The binder covers a largely helical surface of an HTH luxR-type domain-containing protein from Bacteroidota. Arginines and lysines lend this surface positive charge, and among them lie small hydroxyl-bearing side chains and several hydrophobic ones.

Target sequence: MYTGRYWVHLNMHHIPFSAPSVIVFNQRELMILNMIAEGLTNKEIGEKVFSSKRTVDSIRISMLRKSKSRNTAALIACSFRLGILT

The starting design is a 94-residue minibinder: PSKAEKALASAIKTLKKLIKLDPKDPNFDDLIDDVNEYALKAKEKVQEDGEYISEKLIEEFVDSIEKFFKAHPDSPRAKWSAENLFDIASEIMQ

A model of the two together, with the target as the first chain:
């Protein structure tokens, strides 16, 4: 189990100075993205990760905004093209 | 305070409620959802709008997540939520 100080410490020492257009998904987002690509609904994803469909939907919307995708289909297509999904 | 700081402050306030709340309380899950949405809003304002959040407020957020996690050791929901919130905190600091 990671503690909050451990997570903060690791990320403060991580330096990908990213251009504004670089898409980086965190570990939770990647988990959800993979389940979306497998065709699971927000409710099904919530059951698997001990979360609500409301929270899953919020994370999905956050990923859409981060990737500038119009919809989930575009998010998945973009993710495969960028090599985020394989 | 910026919109990012207001959102993060709202997340902290809600986490403080969750720390004291029984996980069986009917409001527990909704408050977790509220925290997630506030934290995501703060991240959005930092990453998309370039807003600033003070290091002190970020530290308070991280500390509140830790206390929330420790307050509910038998709740899988609290564990996953805390891990998700730690990820968001890390992204705000990037």

Binder helix 2 runs along target R54, T55, S58 and R65, while helix 4 meets target N26, R28 and the region around V49. Helices 3 and 4 also touch the target's N-terminal segment. All structures and binding effects described here come from computation, not measurement. Each mutant is made from, and compared with, the best design so far.

## Mutant 1

The predicted affinity of the D33→W + E83→W + F86→L mutant falls sharply. In the starting binder, D33 hydrogen-bonds to target S52 and T55, E83 forms a salt bridge with target R28, and F86 rests against target G4 and W7. Two bulky rings replace acids at polar contacts, a plausible cost, but the mutant cannot be placed reliably. The starting design stays.

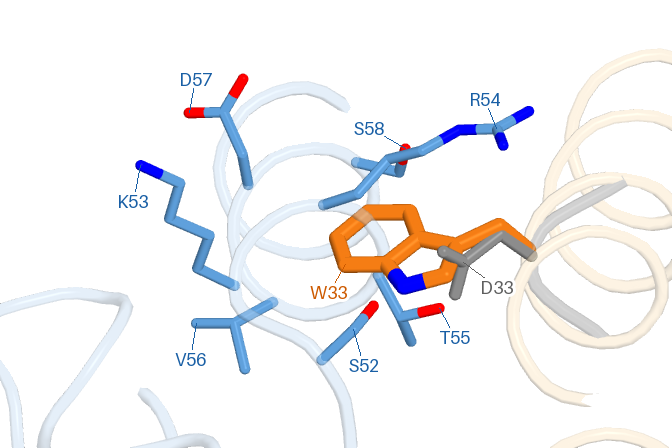
D33→W is overlaid on the earlier pose near target S52, R54 and T55, with the old side chain gray, the new one orange and target residues blue. In every panel, a dashed line is a polar contact in that particular model; only those that persist from model to model count as bonds in the text.

## Mutant 2

For this binder, D30→E + E37→D + E91→F is predicted to hinder binding severely. On helix 2, position 30 still grazes target R54, and D37 keeps the salt bridge to R54 and the hydrogen bond to target S58. On helix 4, phenylalanine gives up E91's hydrogen bond to target N26 and salt bridge with target K66, making it the likeliest cause.

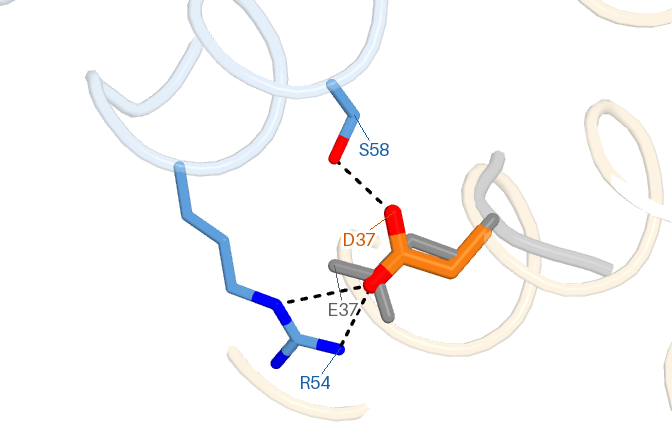
E37→D is shown beside target R54 and S58.

## Mutant 3

With D33→F + E48→Q, the binder is expected to bind far less tightly. Binder E48 only brushes target R65 and K66, so suspicion falls on position 33, where a phenyl ring cannot accept hydrogen bonds from target S52 and T55. There is no trustworthy model of the new complex to confirm this.

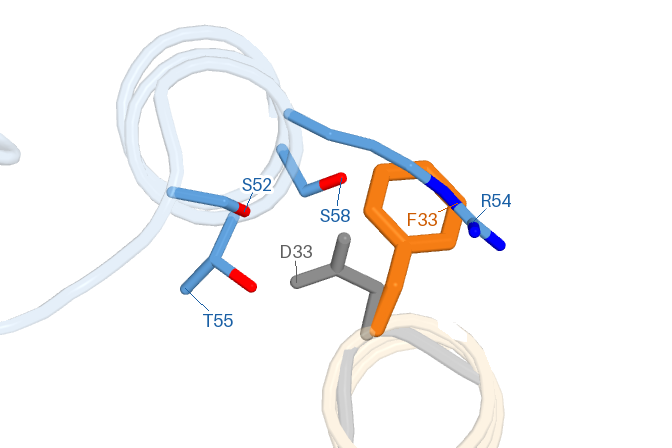
D33→F is overlaid on the earlier pose near target S52, R54 and T55.

## Mutant 4

Against the target, E37→K + P76→F + E83→A is predicted to perform much worse than the best design so far. The mutations remove acids paired with target R54 and R28 and enlarge the residue touching target F50. Lysine might also repel R54, although the mutant's placement is uncertain.

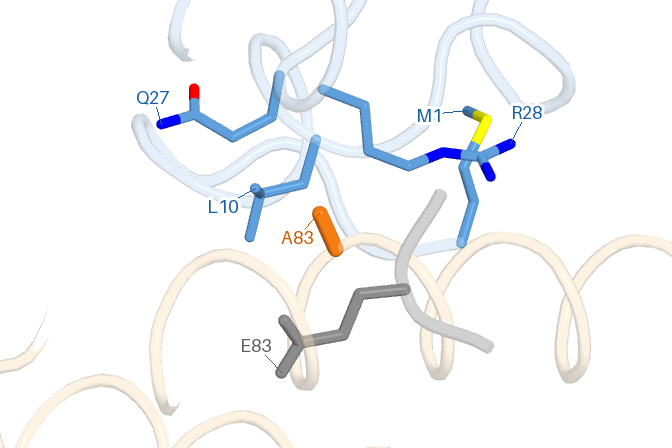
E83→A is shown with target Q27 and R28.

## Mutant 5

On this prediction, E37→D + M93→V would make binding much stronger. Binder D37 holds the same partners, target R54 and S58, with a shorter side chain that may lose less freedom on binding. At the end of helix 4, position 93 moves from target V8 to N11 and M12. Either mutation could supply the gain, and both are carried forward in the new best design so far.

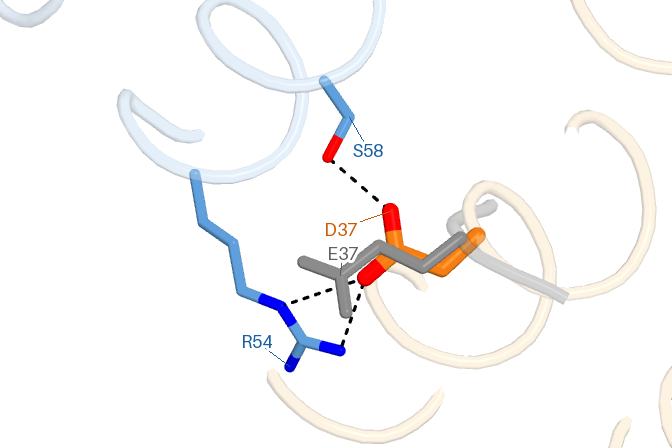
E37→D is shown with target R54 and S58.

## Mutant 6

Predicted binding after D37→N + E66→W + E91→T is greatly reduced, and no dependable pose emerges. Each mutation removes a salt-bridging acid: binder D37 pairs with target R54, E66 on helix 3 with target R5, and E91 with target K66. Lost charge complementarity is a reasonable explanation.

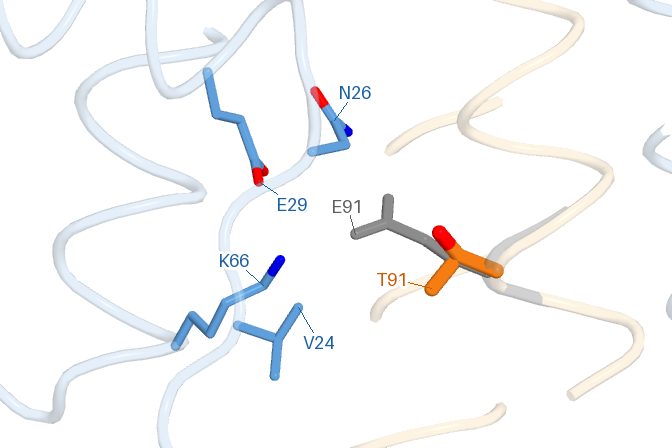
E91→T is overlaid on the earlier pose near target N26, E29 and K66.

## Mutant 7

The computed affinity of the F28→I + W80→K mutant drops steeply. Binder F28 has no stable contact, whereas W80 nestles among target R28, I32, V49, S51 and I59. The new arrangement is unresolved, but lysine probably fills this partly hydrophobic site poorly and brings positive charge near R28.

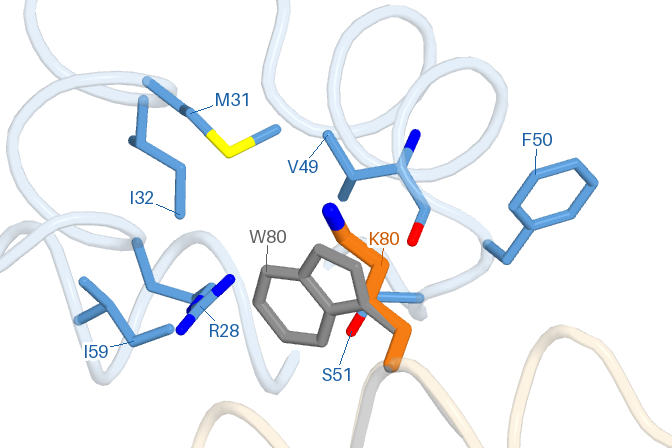
W80→K is overlaid on the earlier pose among target R28, I32, V49 and I59.

## Mutant 8

E44→Q + Q94→L is roughly binding-neutral in the prediction. Binder Q44 still lies against target R65 but loses the salt bridge, while the terminal leucine makes fuller contact with target N11. Either both changes matter little or they offset each other. Neither is kept.

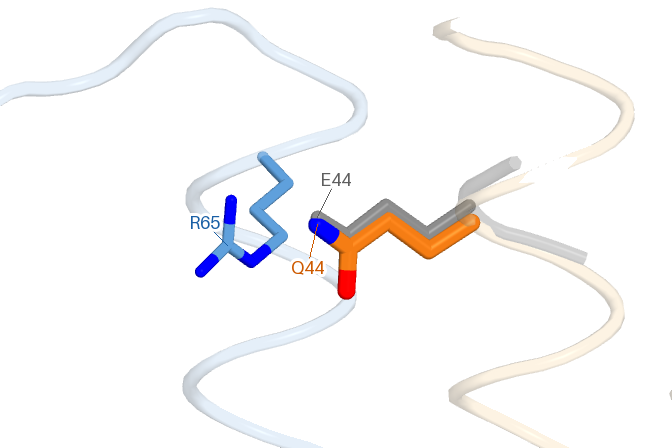
E44→Q is shown beside target R65.

## Mutant 9

With N36→L + E66→L + E91→D, much looser binding is expected. Binder N36 only skims target T55, S58 and I59. Leucine at 66 cannot pair with target R5, and aspartate at 91 may be too short to reach target N26 and K66. Without a reliable pose, these possible causes cannot be separated.

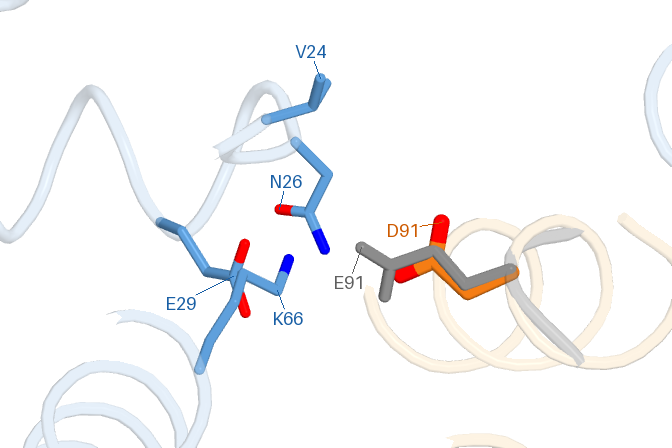
E91→D is overlaid on the earlier pose near target N26, E29 and K66.

## Mutant 10

The L40→D + E55→V + P76→V mutant is modelled as far worse than the best design so far. Binder L40 covers target S58, I59 and S62; aspartate instead pairs with target R65, and binder E48 loses its own bridge to that arginine. Position 55 lets go of target M12, while V76 still touches target F50. The new salt bridge apparently cannot repay the lost packing.

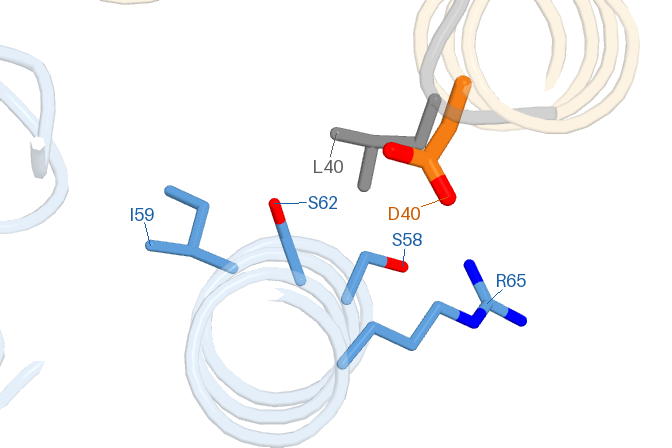
L40→D is shown with target S58, I59, S62 and R65.

## Mutant 11

On this prediction, F69→E + P76→K + W80→K would make binding far weaker. Charged residues replace three nonpolar ones that touch target M1, F50 and the site around I32, respectively. No clear binding mode results. Burying charges in such places is likely to be costly.

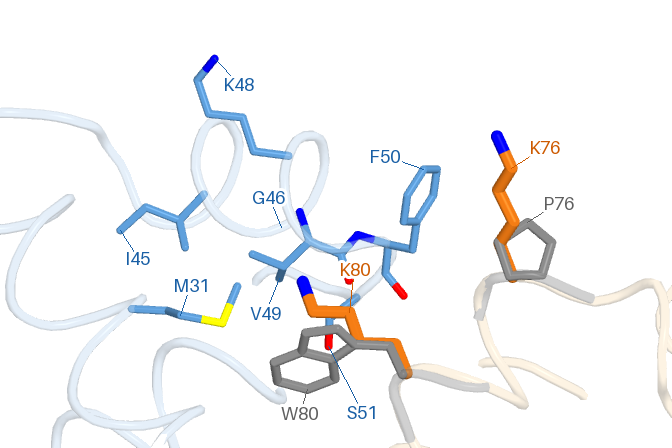
W80→K and P76→K are overlaid on the earlier pose near target V49, F50 and S51.

## Mutant 12

After E83→G + F86→L, computed binding is about unchanged. A backbone hydrogen bond to target R28 replaces binder E83's salt bridge, and position 86 shifts from target G4 and R5 to M1. Helix 3 gains contacts with target W7 and V8. The acid at 83 thus appears dispensable here, though neither mutation is kept.

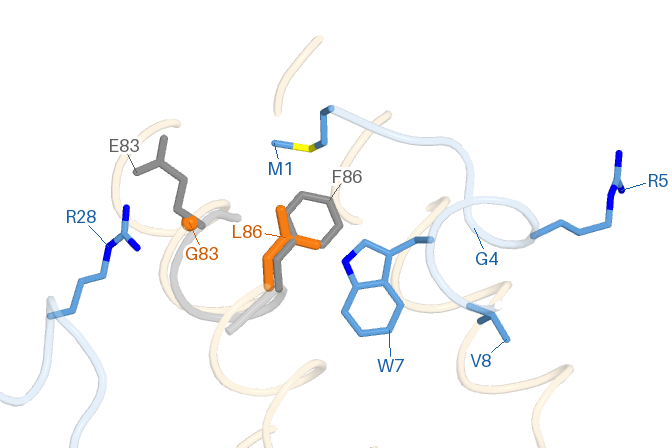
F86→L and E83→G are shown with target M1, G4, R5 and R28.

## Mutant 13

The predicted affinity of the K70→I + D87→L mutant decreases greatly. Binder K70 loses its hydrogen bond and packing with target Y2. L87 lies against target N26, Q27 and R28 but cannot reproduce aspartate's salt bridge to R28. Nonpolar contact seems a poor substitute for these polar links.

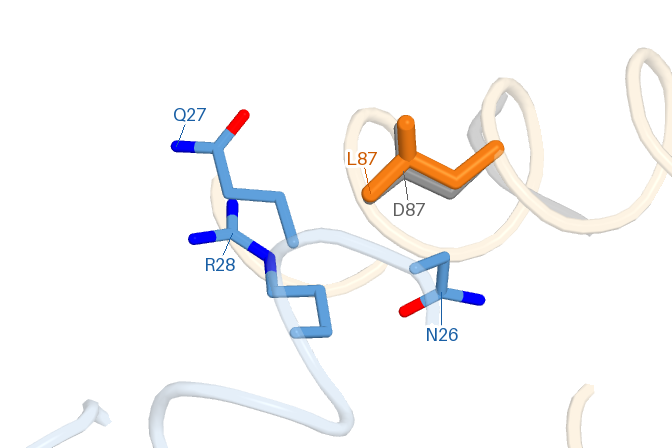
D87→L is shown beside target N26, Q27 and R28.

## Mutant 14

For this binder, I58→R + F86→V + S90→G is predicted to be about neutral, and it is not carried forward. Binder position 58 releases target M12, 86 releases target G4 and R5, and 90 loses its faint contacts nearby. These particular contacts with the target's N-terminal segment probably contribute little.

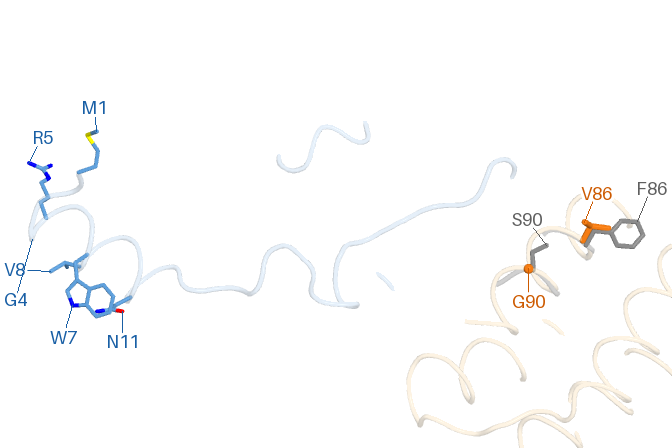
F86→V and S90→G are shown with target G4, R5, W7, V8 and N11.

## Mutant 15

With A89→L + S90→L, the binder is expected to bind about as tightly. Position 89 loses target V8, L90 meets target H9, and the binder shifts on the target. The extra bulk seems merely to trade one contact for another, and the pair is not kept.

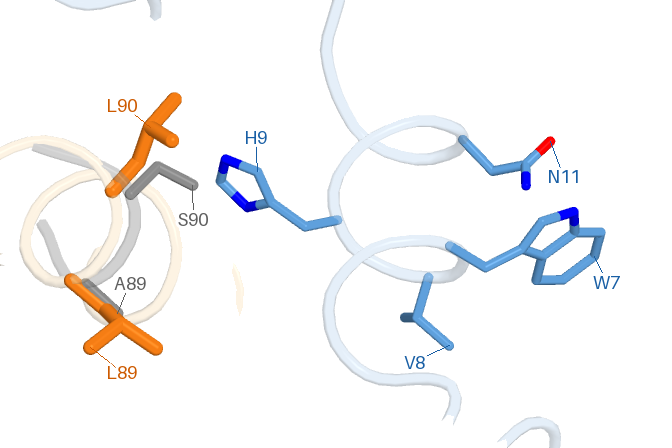
S90→L and A89→L are shown near target V8 and H9.

## Mutant 16

In the prediction, W80→L + E83→P performs far worse than the best design so far, with no settled placement. Leucine is hydrophobic but probably too small to span W80's site between target R28, V49 and I59. Proline removes the salt bridge to R28 and may also distort helix 4.

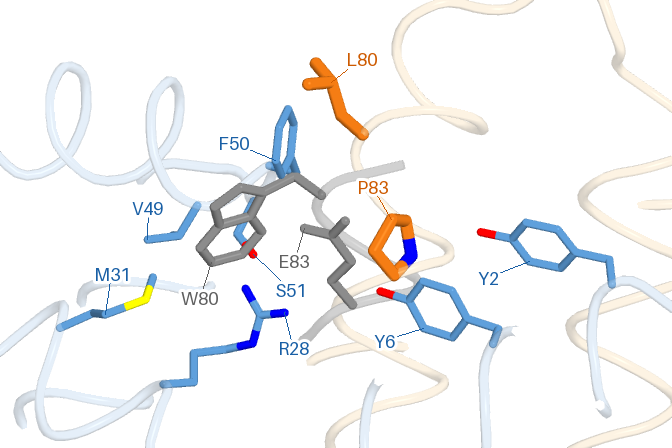
W80→L and E83→P are shown with target R28, V49 and S51.

## Mutant 17

As modelled, D33→T + K43→R + E48→Q would make binding much weaker. All three sit on helix 2: D33 bonds to target S52 and T55, K43 to target E29 and S62, and E48, in this design, to target R65. The new contacts are unknown, but losing two acids against a basic surface plausibly hurts.

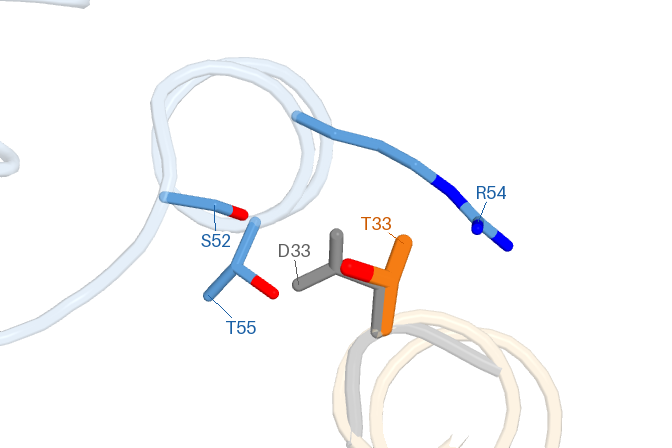
D33→T is overlaid on the earlier pose near target S52, R54 and T55.

## Mutant 18

Predicted binding after E48→R + N84→F + D87→G is strongly reduced. Binder F84 keeps contact with target R28 and reaches target I59, but positions 48 and 87 lose their salt bridges to target R65 and R28, and the pose moves. Any benefit from the ring may be outweighed by those losses.

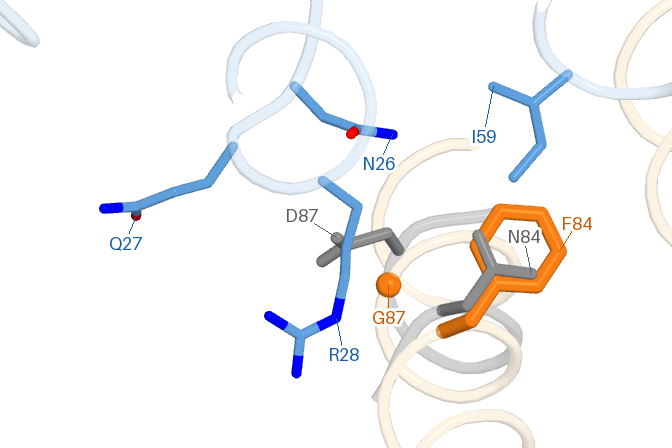
N84→F and D87→G are shown with target N26, R28 and I59.

## Mutant 19

The predicted affinity of the S10→A + E83→G + N84→L mutant increases. Binder N84 touches only target R28, whereas leucine also reaches target I59, plausibly extending the hydrophobic patch beside binder W80. G83 barely meets R28, and A10 on helix 1 makes no lasting contact, though alanine may steady that helix. Elsewhere, binder N36 gains a hydrogen bond to target T55, while E48 loses its bridge to target R65. No mutation can be credited alone, and all three are kept.

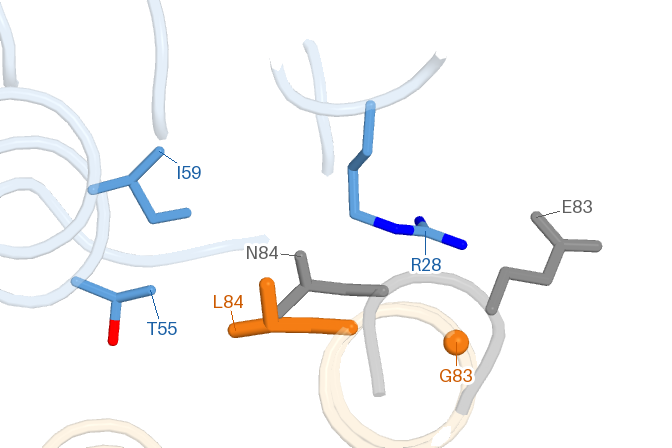
N84→L and E83→G are shown with target R28, T55 and I59.

## What this target wants

The best design overall is mutant 19, which carries S10→A + E37→D + E83→G + N84→L + M93→V relative to the start. It is predicted to bind far better, with a confidently modelled interface.

Final sequence: PSKAEKALAAAIKTLKKLIKLDPKDPNFDDLIDDVNDYALKAKEKVQEDGEYISEKLIEEFVDSIEKFFKAHPDSPRAKWSAGLLFDIASEIVQ

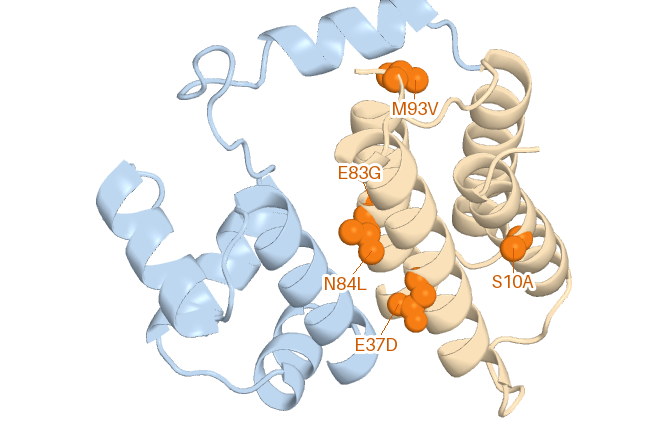
The final complex shows the target in pale blue and the binder in pale orange, with side chains that differ from the start as orange spheres.

The predictions favor a hydrophobic core bordered by acids, though every mutant combines changes, so each position's role is inferred. Binder L40, W80 and L84 converge on target I59, with the large tryptophan ring also reaching target I32 and V49. On helix 2, D33 bonds to target S52 and T55, D34 and D37 pair with target R54, and K43 pairs with target E29. On helix 4, D87 pairs with target R28 and E91 bonds to target N26.

Binder positions 44, 58, 86, 89, 90 and 94 tolerate the neutral combinations tried, and 83 accepts glycine. Valine at 93 accompanies a large gain but is not among the final contacts. The predictions disfavor charge at 40 or 80, a smaller side chain at 80, and new positive charge facing the target's arginines. Every mutant that replaces D33, D87 or E91 fares far worse, so the predictions favor keeping those acids as they are.